Scientist: The target is the bacterial transcriptional regulatory protein WalR: MTKKEIALLKLLIERRNEVVSREQILETVWGYDIYPSTRTVDNFILAFRKYFEVDPKIPQYFFSVRGVGYKFVCK

The starting antibody Fv is: VH: QVQLVQSGSEVKKPGASVTVSCKASGYIDTDYIIHWVRQAPGQGLEWIGWIYLLNGEKNYGQKFEDRVSMTRETSISTAYMELRSLRSDDTAVYYCLTIDHDNGQRSDYWGQGTLVTVSS VL: DIQMTQSPSTLSASVGDRVTITCRASQTITYRLAWYQQKPGKAPNILIYKTSNLANGVPARFSGGGSGTEFTLTISGLQPDDFATYYCQQSYNQTWTFGQGTKVEIK

Colleague: All structures and binding outcomes here are predictions, so experiments might show something different.

Scientist: Numbering each chain sequentially, the first step pairs heavy-chain Asp100Glu with light-chain Ser91Arg. Asp100 forms a salt bridge with target Lys3, and Ser91 rests against target Asp33. What's the binding outcome?

Colleague: A predicted reduction, so the start remains the working design. Glu100 keeps its bridge and Arg91 adds one to Asp33, but heavy-chain His101 and Arg106 lose their contacts with target Tyr32. That may outweigh the new charge pair.

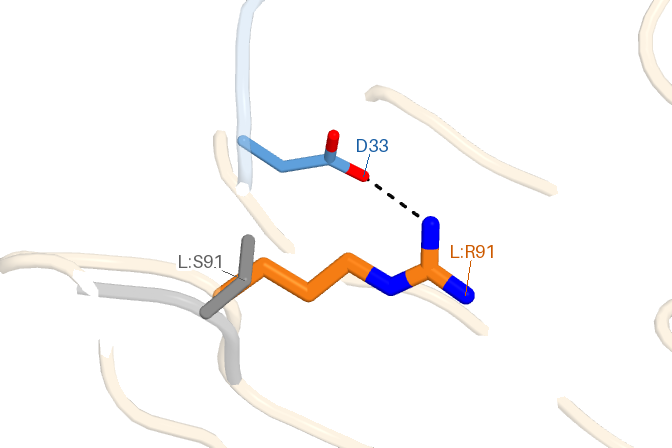
Light-chain Ser91Arg beside target Asp33, with the old side chain gray, the new one orange and the target blue. The close-ups each come from a single predicted structure, whose polar contacts are dashed; the description keeps to bonds found in a majority of the models.

Scientist: Light-chain Arg32 bridges to target Glu27 and hydrogen-bonds to target Tyr32's backbone. Would Arg32Lys make a stronger or weaker candidate?

Colleague: Stronger, the predictions suggest, and it joins the working design. Lys32 keeps the hydrogen bond and settles against Tyr32. Perhaps lysine fits better, although the Glu27 bridge goes, as does heavy-chain Ile33's packing against target Ile34.

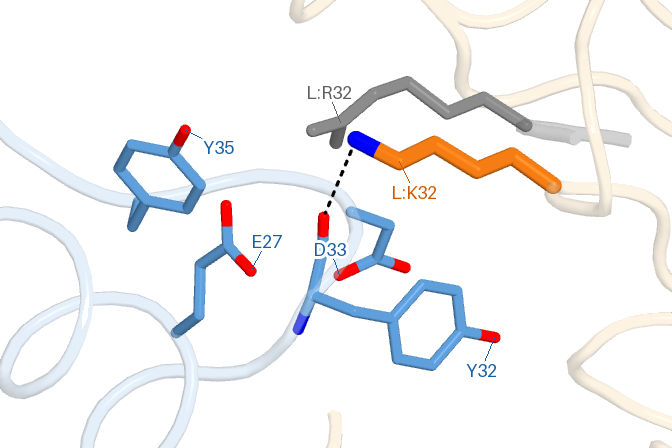
Light-chain Arg32Lys with target Glu27, Tyr32, Asp33 and Tyr35.

Scientist: Heavy-chain Asp31 hydrogen-bonds with target Thr2 and Lys4, while heavy-chain Glu57 touches target Pro36 and bonds to Ser37's backbone. Does Asp31Glu with Glu57Ile weaken the interaction?

Colleague: Yes, severely in the prediction, so both are dropped. No reliable bound arrangement emerges. Isoleucine's side chain cannot hydrogen-bond, but either mutation could be responsible.

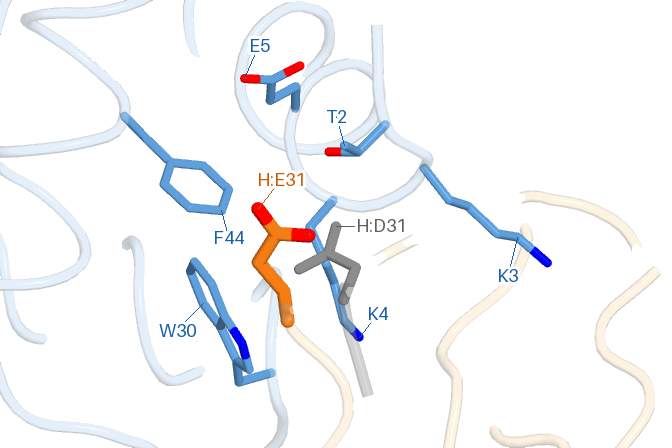
Heavy-chain Asp31Glu near target Thr2, Lys3 and Lys4.

Scientist: Heavy-chain Ile33 grazes target Trp30 and Ile34 through Pro36. Heavy-chain Tyr52 hydrogen-bonds to Trp30 and lies against it and Pro36. Should Ile33Trp with Tyr52Phe bind worse than the working design?

Colleague: Yes, it is predicted to be far worse, and neither stays. Its placement is uncertain, but phenylalanine lacks the bonding hydroxyl, and tryptophan may crowd the site.

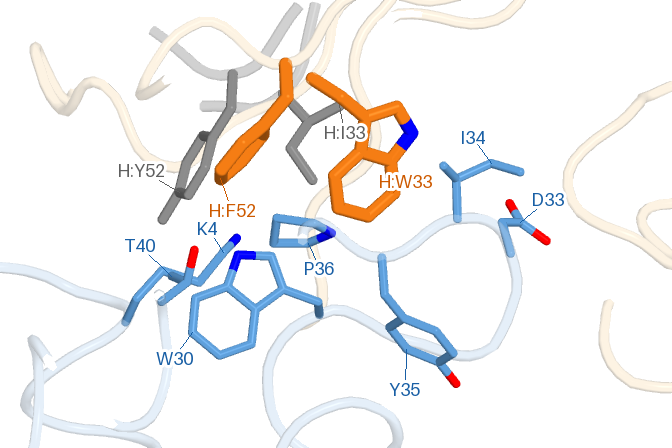
Heavy-chain Ile33Trp and Tyr52Phe near target Trp30, Ile34 and Pro36.

Scientist: Heavy-chain Asp31Phe and Tyr52Trp replace the partners of target Thr2 and Lys4, and of Trp30 and Pro36, respectively. True or false: this variant binds less tightly.

Colleague: True, by a wide computed margin, so it is discarded. The model cannot place it with confidence. Both larger side chains might disrupt closely fitted hydrogen bonds.

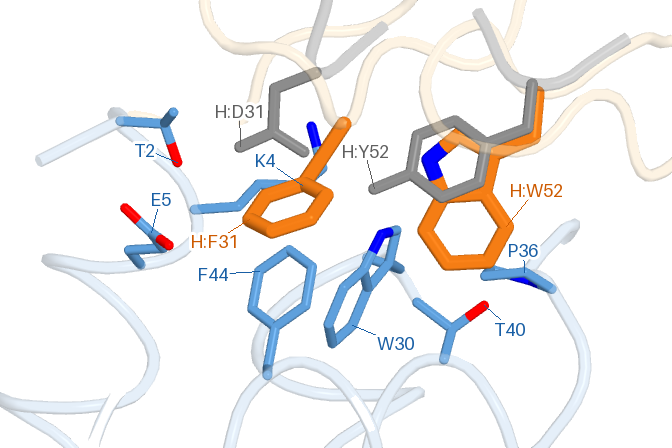
Heavy-chain Asp31Phe and Tyr52Trp, laid onto the earlier design's pose, near target Thr2, Lys4, Trp30 and Pro36.

Scientist: Heavy-chain Tyr52Ile changes that same partner of target Trp30, while heavy-chain Asp102Glu lengthens a residue touching target Lys3. Do they undermine what the working design does well?

Colleague: Yes, predicted binding falls sharply, and neither is kept. There is no dependable structure to inspect, though losing tyrosine's ring and hydroxyl is a plausible cause.

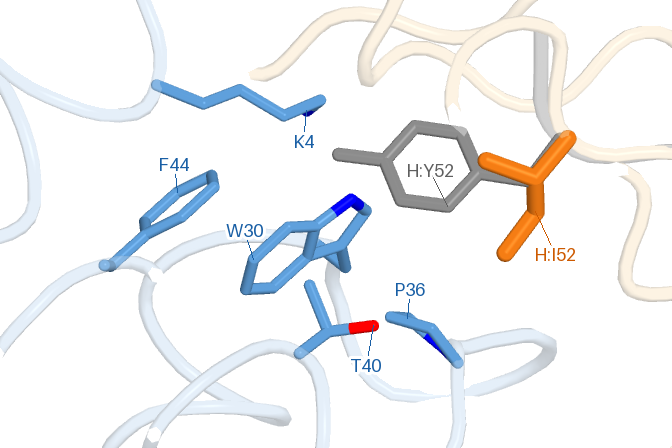
Heavy-chain Tyr52Ile near target Trp30, Pro36 and Thr40.

Scientist: What comes of heavy-chain Glu57Tyr alone, replacing the glutamate against target Pro36 and Ser37?

Colleague: A large reduction in expected binding, so Glu57 stays. The new contacts are unresolved, but a bulky ring may be unable to reproduce glutamate's hydrogen bond to the target backbone.

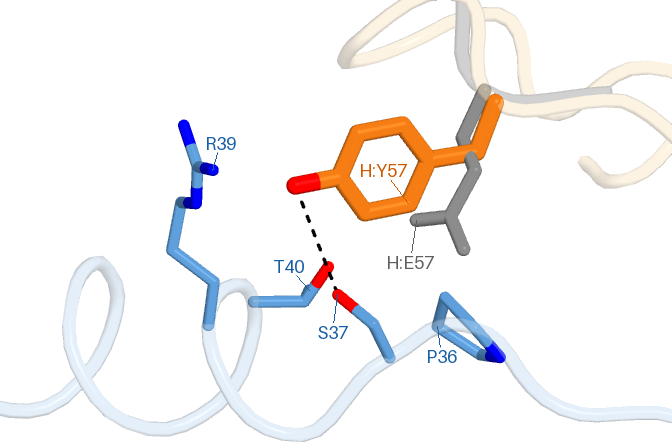
Heavy-chain Glu57Tyr with target Pro36, Ser37, Arg39 and Thr40.

Scientist: Heavy-chain Ile33Val and Tyr52Asn shrink a loose neighbor of target Ile34 and the ring against target Trp30 and Pro36. Stronger or weaker?

Colleague: Much weaker, as modelled, and we keep neither. Again the bound geometry is unclear. Asparagine can hydrogen-bond, but probably lacks tyrosine's reach and packing surface.

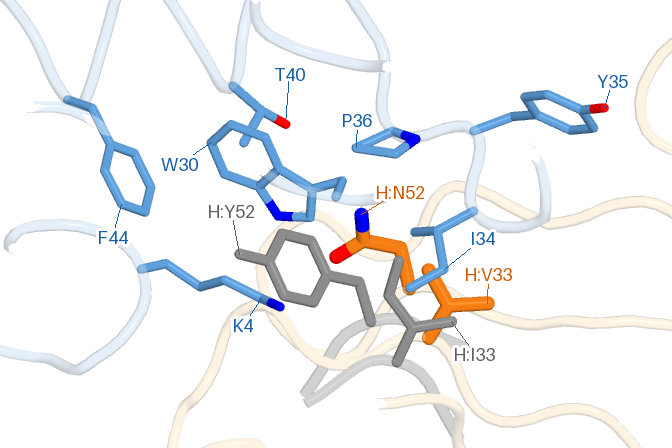
Heavy-chain Ile33Val and Tyr52Asn near target Trp30, Ile34 and Pro36.

Scientist: Light-chain Gln94 contacts target Ile34 and Tyr35, bonding to the latter's backbone, and light-chain Trp96 also meets Ile34. Does Gln94Gly with Trp96Phe weaken the interaction?

Colleague: No, it is predicted to tighten, and both enter the working design. Gly94 only brushes Ile34, but Phe96 holds that contact and heavy-chain Ile33 regains it. Heavy-chain His101 gains hydrogen bonds to target Asp33 and Trp30's backbone. Less bulk may let the heavy chain seat better, though neither mutation can be credited separately.

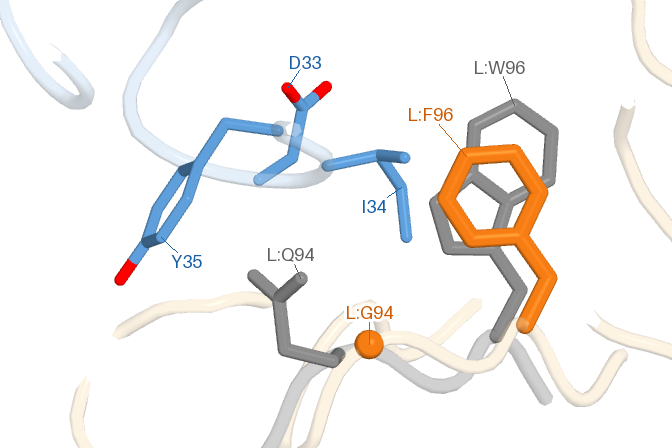
Light-chain Gln94Gly and Trp96Phe with target Asp33, Ile34 and Tyr35.

Scientist: Light-chain Thr51 has no lasting contact with the target. Should Thr51Ala bind worse?

Colleague: No, about the same by prediction, so Thr51 remains. Alanine doesn't engage the target either, which probably explains it.

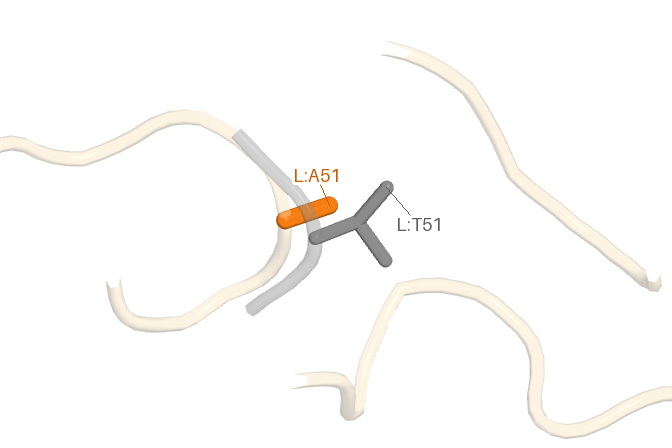
Light-chain Thr51Ala, with no target residue close enough to draw.

Scientist: Light-chain Ser91 touches target Asp33, and light-chain Phe96 touches target Ile34. True or false: Ser91Tyr with Phe96Ile binds less tightly.

Colleague: True, according to the model, so the pair is set aside. Tyr91 spreads across target Tyr32 through Ile34, Ile96 still meets Ile34, and heavy-chain His35 and Ile99 gain contacts. However, heavy-chain His101 loses both hydrogen bonds and its packing against target Gly31, which may matter more.

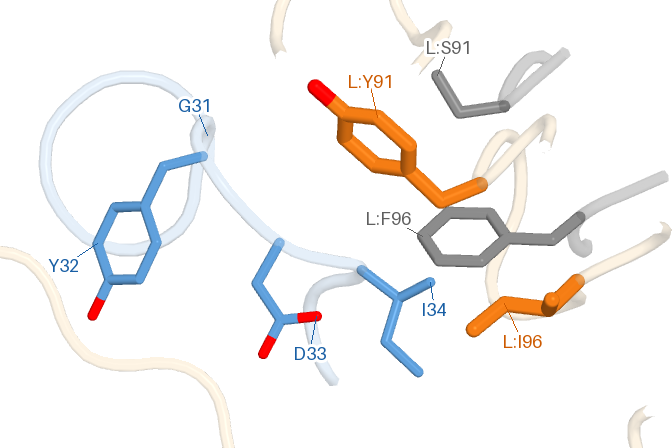
Light-chain Ser91Tyr and Phe96Ile with target Gly31 through Ile34.

Scientist: Does heavy-chain Asp31Tyr, replacing the hydrogen-bond partner of target Thr2 and Lys4, undermine the working design?

Colleague: Yes, computed binding weakens, so Asp31 stays. Tyrosine lies against both residues but bonds to neither. Heavy-chain Asn55 and His101 also lose hydrogen bonds to target Thr40 and Trp30, respectively. Packing alone seems a poor substitute here.

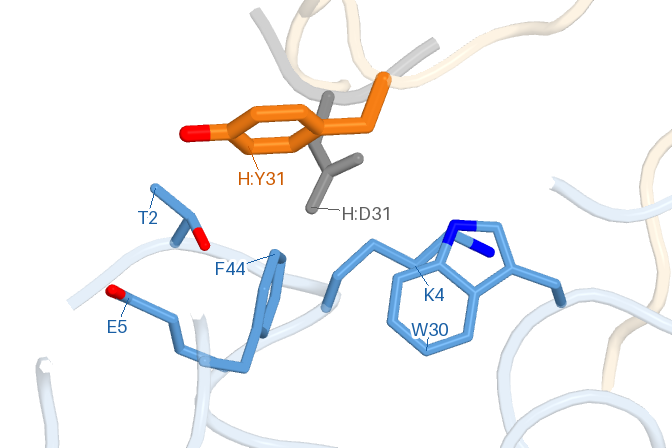
Heavy-chain Asp31Tyr near target Thr2, Lys4 and Trp30.

Scientist: Heavy-chain Asp102 now forms a salt bridge with target Lys3. What's the outcome of Asp102Glu by itself?

Colleague: No meaningful predicted shift, and the working design is unchanged. Glutamate preserves the bridge, so charge seems more important than length. This also points toward heavy-chain Tyr52Ile as the problem in their earlier pairing, although the background differs.

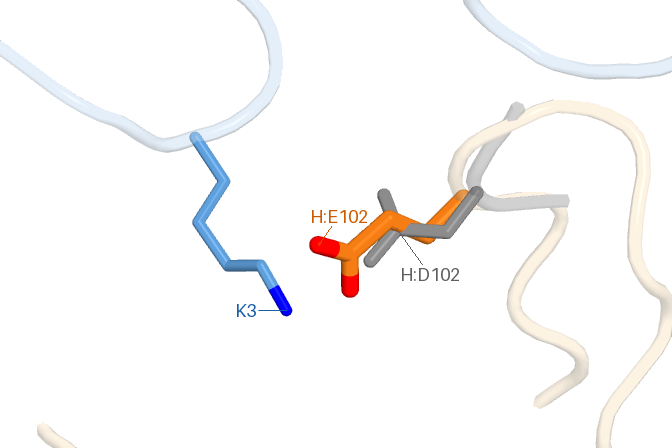
Heavy-chain Asp102Glu beside target Lys3.

Scientist: Light-chain Tyr49, in the framework, only skims target Tyr32. Is Tyr49Asp a stronger or weaker candidate?

Colleague: Far weaker, the model suggests, so it is rejected. Asp49 makes no persistent target contact. Heavy-chain Asp31 and Glu57 gain hydrogen bonds, but heavy-chain His101 loses both of its own, and Arg106 on the same loop loses its bond to Tyr32. The framework ring may support that loop, CDR-H3.

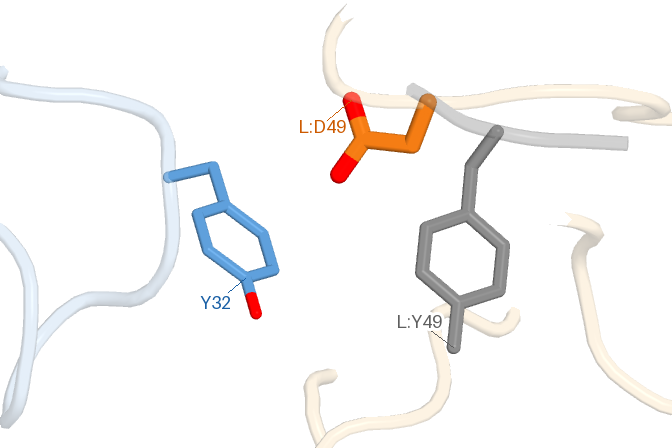
Light-chain Tyr49Asp beside target Tyr32.

Scientist: Heavy-chain Ile99 scarcely reaches target Asp33. Does Ile99Pro weaken the interaction?

Colleague: Yes, greatly in the prediction, so Ile99 stays. Proline meets target Ile34, and heavy-chain Asp31 and Glu57 again gain hydrogen bonds. Yet heavy-chain His101 loses both its bonds and its contact with target Tyr32. Proline's constrained backbone probably reshapes CDR-H3.

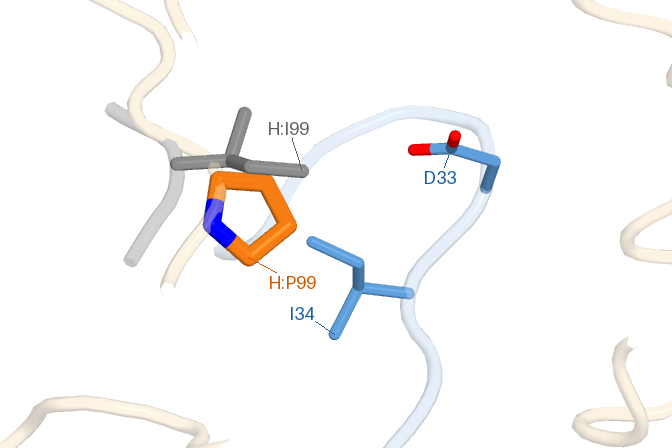
Heavy-chain Ile99Pro with target Asp33 and Ile34.

Scientist: Which design is best overall?

Colleague: The one carrying light-chain Arg32Lys, Gln94Gly and Trp96Phe: VH: QVQLVQSGSEVKKPGASVTVSCKASGYIDTDYIIHWVRQAPGQGLEWIGWIYLLNGEKNYGQKFEDRVSMTRETSISTAYMELRSLRSDDTAVYYCLTIDHDNGQRSDYWGQGTLVTVSS VL: DIQMTQSPSTLSASVGDRVTITCRASQTITYKLAWYQQKPGKAPNILIYKTSNLANGVPARFSGGGSGTEFTLTISGLQPDDFATYYCQQSYNGTFTFGQGTKVEIK

It is predicted to bind far better than the start, with moderate confidence in the modelled interface.

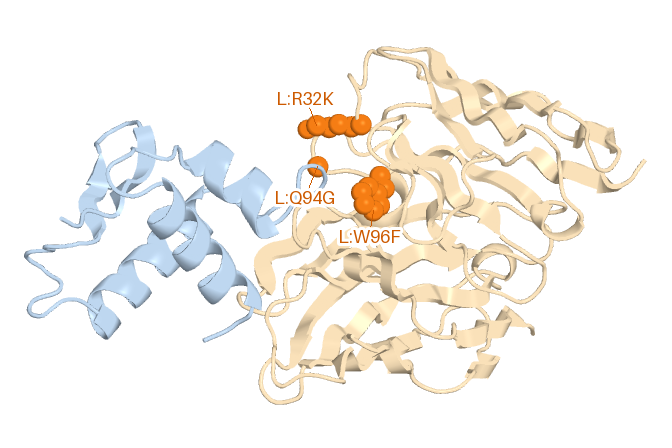
The final complex, with the target pale blue, the binder pale orange and side chains that differ from the start as orange spheres.

Scientist: What does this target want from a binder?

Colleague: The predictions favor a close fit around target Trp30 through Ser37. On the heavy chain, that means His101 and Arg106 making polar contacts around target Tyr32 and Asp33, with Ile33, His35 and Trp50 against target Ile34. They favor keeping heavy-chain Asp31 and Glu57 for hydrogen bonding, and acidic side chains at 100 and 102 facing target Lys3. Heavy-chain Tyr52 also appears valuable, though it is never changed alone.

On the light chain, they favor Lys32, a small residue at 91, and Gly94 together with Phe96. They disfavor aromatic rings at heavy-chain 31 and 57, proline at heavy-chain 99 and aspartate at light-chain 49. Extra contacts elsewhere do not appear to make up for loosening CDR-H3's hold on the target.